A phenylalanine near the N terminus is the landmark of this site on the anti-sigma factor antagonist from Polymorphospora rubra. The starting nanobody gathers framework, CDR1 and CDR2 residues around that ring, while its CDR3 lies along a neighbouring loop and the helices beside it.

Target sequence: MTFSTFNDLASLDALTLTWVTVGDGRVVLSVTGEVDIATSGELDRTLANVLHRPSVHRIEVDLAGLRFLDASGILALLRGSDRARRRGCQLLLTNVTPGVRRVLQITGASSVLGLGDGR

Starting nanobody: QVQLVESGGGSVQAGGSLRLSCVASGDISSIAGLGWFRQAPGKEREGVAALRTSSGSTYYADSVKGRFTVSLDNAKNTVYLQMNSLKPEDTALYYCAAAEFYFGGLLLERLVDYWGQGTQVTVSA

All structures and changes in binding described here come from computer prediction, with nothing measured at the bench. Residues are numbered sequentially along each chain, without an antibody numbering scheme. Each variant is built on and compared with the template, the best design up to that point.

## Arginine at 53

With arginine in place of Thr53 in CDR2, the modelled interaction gets weaker. The threonine rests against the landmark ring, target Phe6, whereas the variant cannot be placed reliably on the target. A long, charged side chain probably fits poorly in this close, largely nonpolar cluster. Thr53 stays.

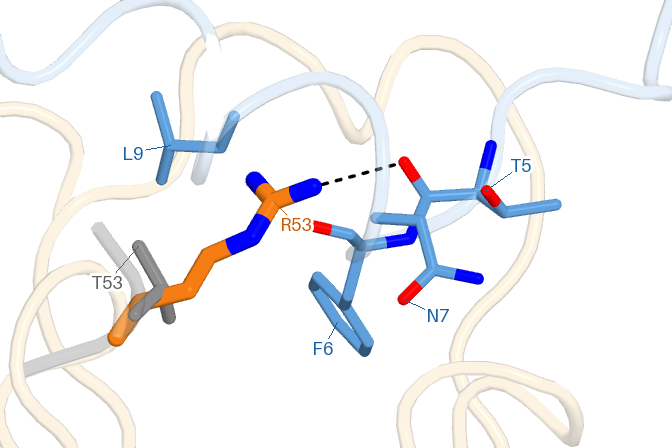
Arginine in place of Thr53 near target Phe6, Asn7 and Leu9, with the old side chain gray, the new one orange and target residues blue. Throughout, dashed lines are the polar contacts of just the one model drawn; some don't hold up in repeat predictions, and the text doesn't count them.

## Phenylalanine at 29

Phenylalanine in place of Ser29 in CDR1 leaves the modelled interaction about the same. The serine's backbone hydrogen-bonds to target Ser4 and Asn7, while the phenylalanine simply leans on Asn7. Either the new contact offsets the lost bonds or neither matters much. The template is unchanged.

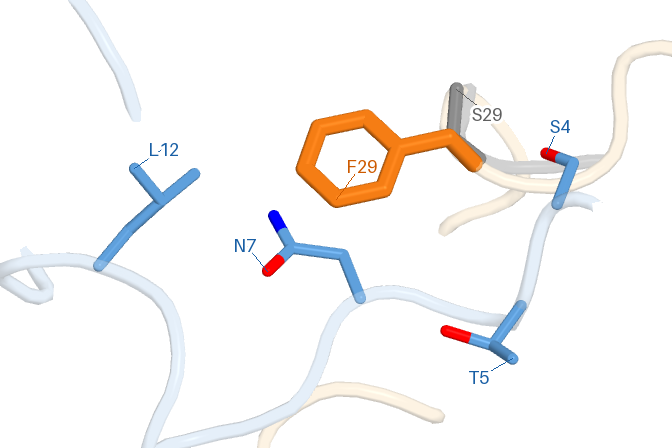
Phenylalanine in place of Ser29, with target Ser4, Thr5 and Asn7.

## Glutamine at 102, valine at 103

This variant has glutamine in place of Tyr102 and valine in place of Phe103, and the modelled interaction weakens. In the template's CDR3, Tyr102 forms backbone-to-backbone hydrogen bonds with target Arg67 and Leu69 and lies against Phe68. The binder's Phe103 covers target Leu69, Asp70, Ile74 and Val103. No dependable complex emerges for the variant. Lost hydrophobic surface is a plausible cause, but the swaps cannot be judged separately, and both are dropped.

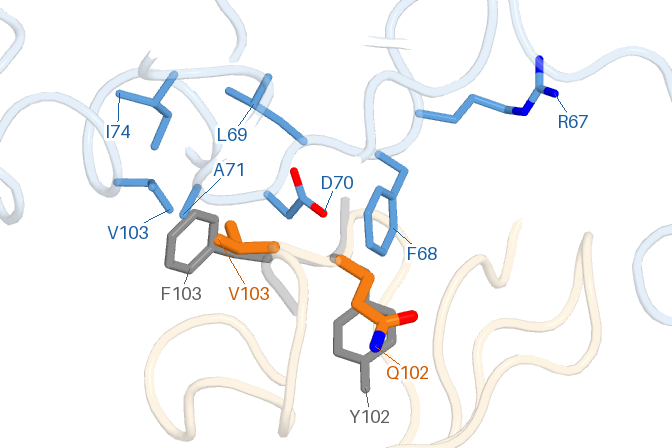
Glutamine in place of Tyr102 and valine in place of Phe103, beside target Arg67 to Ala71, Ile74 and Val103.

## Glycine at 111

Putting glycine in place of Leu111 in CDR3 makes no appreciable difference to the modelled interaction. Leucine touches target Gly99 and Arg102, whereas glycine only grazes Gly99. Since a whole side chain can go at little cost, this contact seems peripheral. The template retains its leucine.

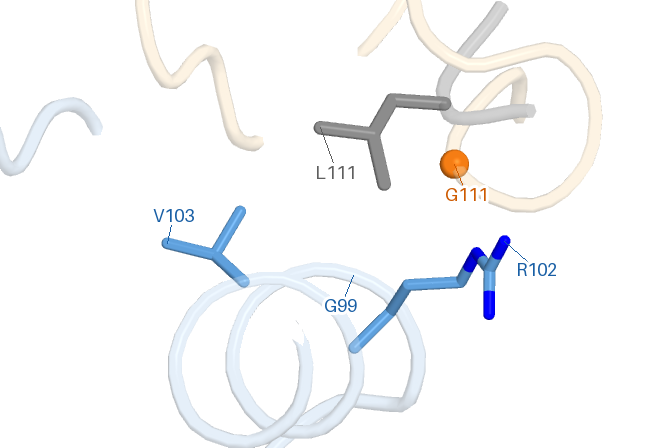
Glycine in place of Leu111, opposite target Gly99, Arg102 and Val103.

## Tyrosine at 29

With tyrosine in place of Ser29, the modelled interaction holds steady. The backbone bonds to target Ser4 and Asn7 give way to a glancing contact with Thr5. Tyrosine and phenylalanine thus agree in suggesting a position that tolerates a ring but has little use for one. Serine remains.

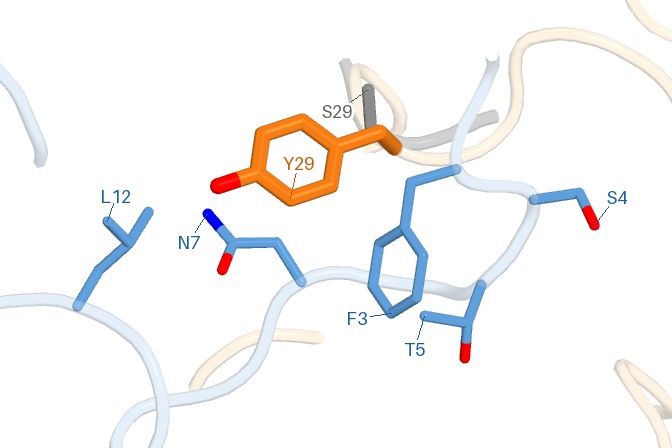
Tyrosine in place of Ser29, near target Ser4, Thr5 and Asn7.

## Valine at 102

Valine in place of Tyr102 makes the modelled interaction much stronger. Like tyrosine, it pairs its backbone with target Arg67 and Leu69 and sets its side chain against Phe68, so the contacts alone do not explain the gain. One possibility is that valine, branched at its beta carbon, favors the extended backbone this strand-like pairing needs. The variant becomes the template.

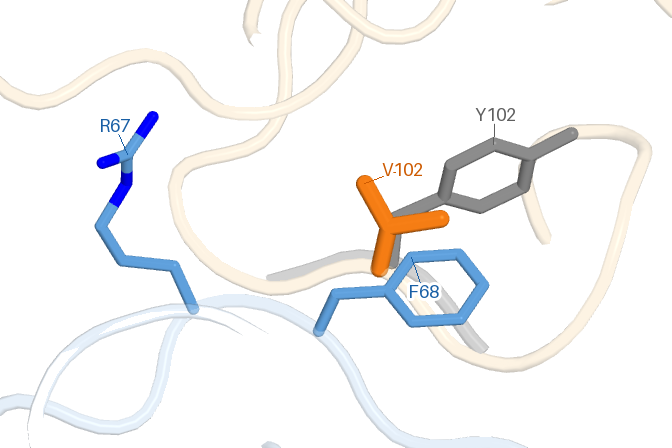
Valine in place of Tyr102, beside target Arg67 and Phe68.

## Leucine at 102, isoleucine at 103

When leucine goes in place of Val102 and isoleucine in place of Phe103, the modelled interaction gets much weaker. The template's pairing with target Arg67 and Leu69, and its ring over Ile74 and Val103, give way to an uncertain placement of the nanobody. Both new residues are hydrophobic, so shape probably matters here as well. Either swap could be responsible, and neither is kept.

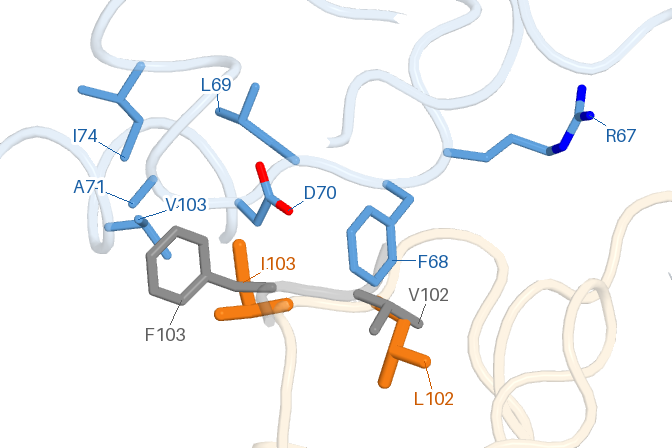
Leucine in place of Val102 and isoleucine in place of Phe103, with target Phe68, Leu69, Ile74 and Val103.

## Tryptophan at 103, threonine at 110

Tryptophan in place of Phe103, together with threonine in place of Arg110, strengthens the modelled interaction. Tryptophan keeps the phenylalanine's contacts with target Leu69, Asp70, Ile74 and Val103, and its larger ring also reaches Thr107. Further along CDR3, Arg110 sits close to target Arg102, positive charge against positive charge. Threonine instead touches that arginine and hydrogen-bonds to it. Fuller coverage and relief of repulsion are both reasonable explanations, though their shares are unknown. Both swaps enter the template.

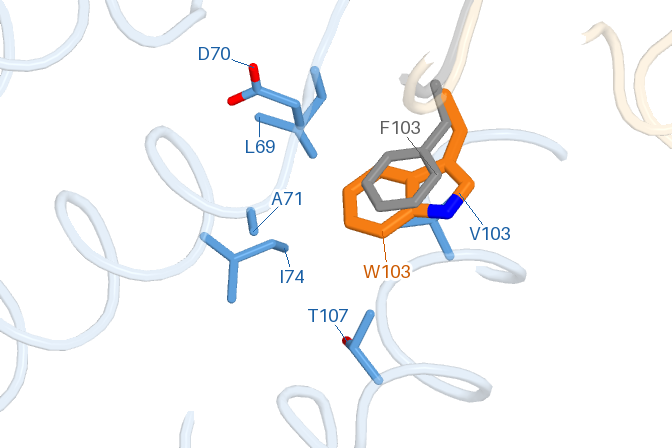
Tryptophan in place of Phe103, among target Leu69, Asp70, Ile74, Val103 and Thr107.

## Lysine at 101

The modelled interaction is much weaker with lysine in place of Phe101. This CDR3 ring nestles between the target loop from Leu66 to Leu69 and the helix bearing Gly99, Val100 and Val103. With lysine, the prediction settles on no trustworthy arrangement. A flexible, charged chain is probably a poor substitute for a flat ring in such a hydrophobic recess, and Phe101 stays.

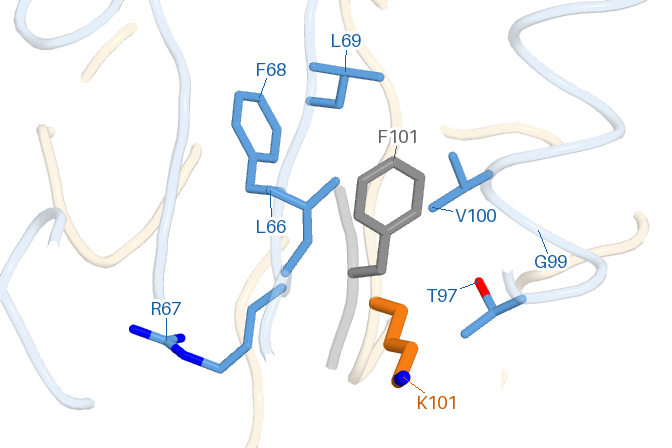
Lysine in place of Phe101, between target Leu66 to Leu69 and Gly99 and Val100.

## Leucine at 101, proline at 102

Leucine in place of Phe101 and proline in place of Val102 together weaken the modelled interaction sharply. The ring's seat in the recess and the valine's backbone bonds to target Arg67 and Leu69 have no reliable counterpart, because the variant's position is uncertain. Leucine offers less surface, and proline has no amide hydrogen to donate, so either could be at fault. Neither is carried forward.

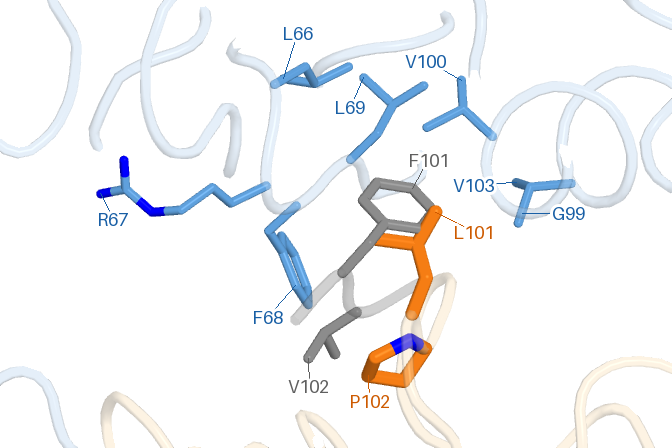
Leucine in place of Phe101 and proline in place of Val102, with target Leu66 to Leu69, Val100 and Val103.

## Tryptophan at 52

With tryptophan in place of Arg52 in CDR2, the modelled interaction becomes much weaker. Arginine forms salt bridges with target Glu34 and Asp36 and also touches Phe68. Tryptophan preserves only the Phe68 contact, and a hydrogen bond gained between framework Asn74 and the backbone of target Phe6 does not compensate. The acidic pair appears to need a positive partner, and Arg52 is retained.

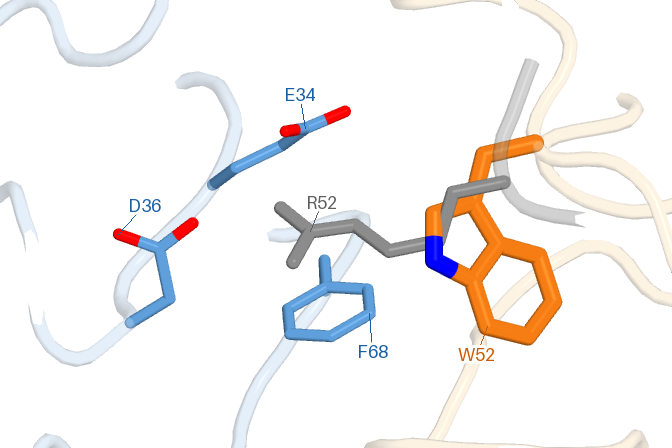
Tryptophan in place of Arg52, facing target Glu34, Asp36 and Phe68.

## Isoleucine at 101

Isoleucine in place of Phe101 gives a far weaker modelled interaction. It still reaches target Leu66, Arg67 and Val100, but loses Phe68, Leu69, Gly99 and Val103. As a lone, nonpolar swap, it suggests that the recess needs the breadth of a ring, which also fits the lysine and leucine variants. The template keeps phenylalanine.

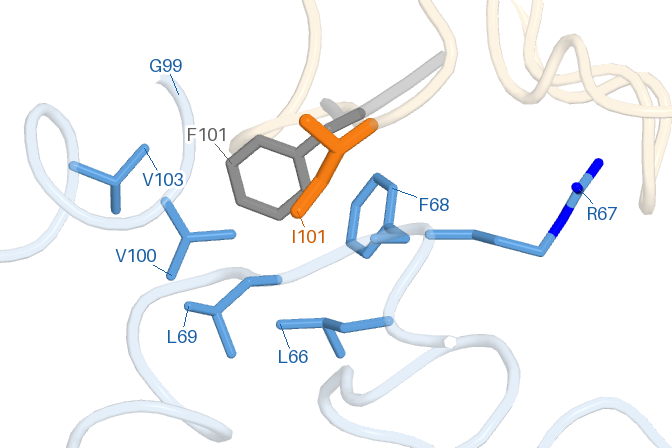
Isoleucine in place of Phe101, surrounded by target Leu66 to Leu69, Gly99, Val100 and Val103.

## Glutamate at 32

Glutamate in place of Ala32 in CDR1 greatly weakens the modelled interaction. Alanine rests against target Arg67. Glutamate turns this contact into a salt bridge, but also brings its negative charge close to target Glu34. Repulsion or added bulk may outweigh the bridge, a reminder that a new charge meets all its neighbours. Alanine stays.

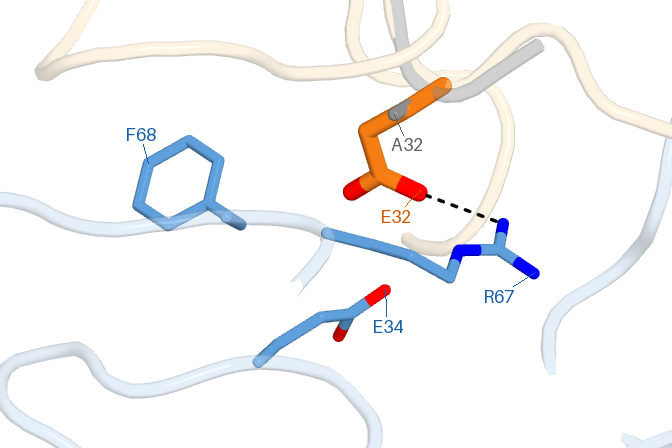
Glutamate in place of Ala32, near target Glu34, Arg67 and Phe68.

## Tyrosine at 102, isoleucine at 110

With tyrosine in place of Val102 and isoleucine in place of Thr110, the modelled interaction is weaker. Tyrosine keeps the valine's contacts with target Arg67, Phe68 and Leu69, while isoleucine touches target Arg102 without the threonine's hydrogen bond. The binder's Gly104 loses its backbone bond to target Leu69, although framework Asn74 and Asn77 gain bonds to the backbones of target Phe6 and Ser4, respectively. The result agrees with the earlier preference for valine over tyrosine, but isoleucine may contribute too. Both swaps are discarded.

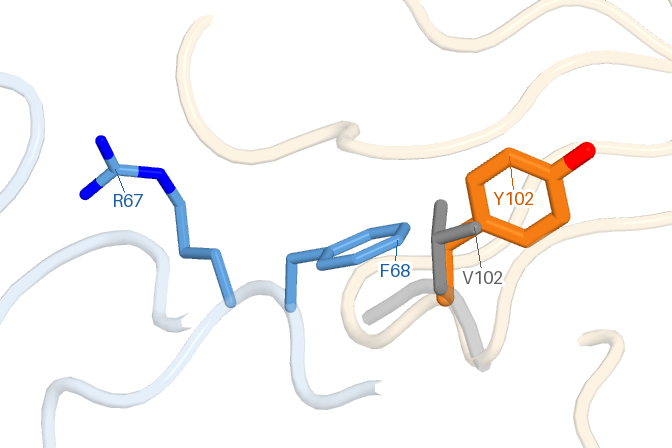
Tyrosine in place of Val102, beside target Arg67 and Phe68.

## Aspartate at 32

A much weaker modelled interaction follows from aspartate in place of Ala32. The alanine's contact with target Arg67 is exchanged for a complex too uncertain to interpret. Since acids of both lengths fare badly, negative charge near target Glu34 is a plausible shared problem, though crowding cannot be excluded. Ala32 is kept.

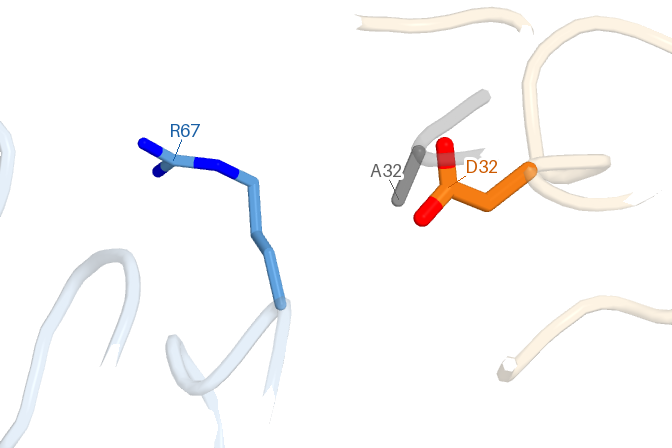
Aspartate in place of Ala32, next to target Arg67.

## Glycine at 54

Glycine in place of Ser54 in CDR2 makes the modelled interaction stronger. The serine's hydrogen bond to target Glu34 disappears, and glycine only brushes Leu9, Ala10 and Glu34. Its neighbours gain, however: the binder's Arg52 now lies against Glu34, and both Thr53 and the backbone of Ile31 hydrogen-bond to target Arg67. Glycine's small size and backbone freedom may let the loops settle more closely. This swap joins the template.

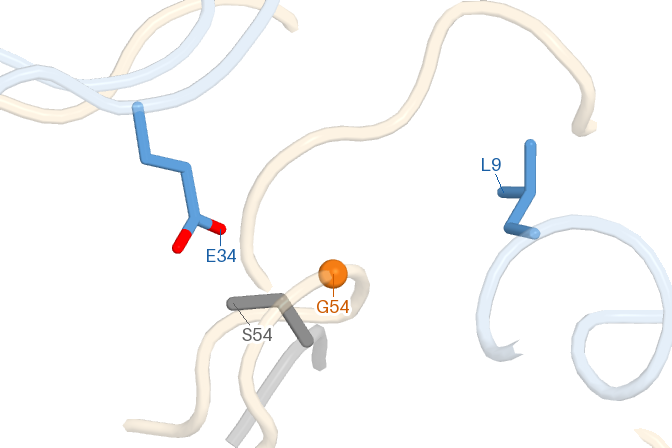
Glycine in place of Ser54, near target Leu9 and Glu34.

## What the target asks of a binder

The best design overall carries Gly54, Val102, Trp103 and Thr110. Its modelled interaction is much stronger than that of the starting nanobody, and its interface is predicted with confidence.

Final nanobody: QVQLVESGGGSVQAGGSLRLSCVASGDISSIAGLGWFRQAPGKEREGVAALRTGSGSTYYADSVKGRFTVSLDNAKNTVYLQMNSLKPEDTALYYCAAAEFVWGGLLLETLVDYWGQGTQVTVSA

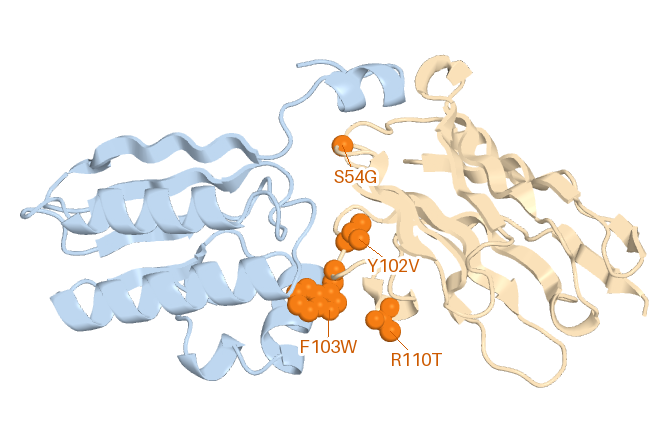
The final complex, with the target pale blue, the binder pale orange and side chains that differ from the start as orange spheres.

The predictions favor a CDR3 that follows the target loop closely. Phenylalanine at 101 fills the recess between loop and helix, and valine at 102 joins Gly104 in pairing with the loop's backbone. A large ring at 103 covers the patch around target Ile74 and Val103. Tryptophan there and a small, neutral hydrogen-bonding residue at 110 are favored as a pair.

Elsewhere, the predictions favor arginine at 52 for target Glu34 and Asp36, glycine at 54 and alanine at 32. Target Phe6 remains enclosed by the binder's Ala24, Ile28, Ile31, Leu34, Thr53, Leu72, Asn74 and Asn77, of which only Thr53 is tested. Positions 29 and 111 appear tolerant. The swaps to avoid, by these predictions, are acids at 32, arginine at 53, loss of the positive charge at 52 and nonaromatic side chains at 101.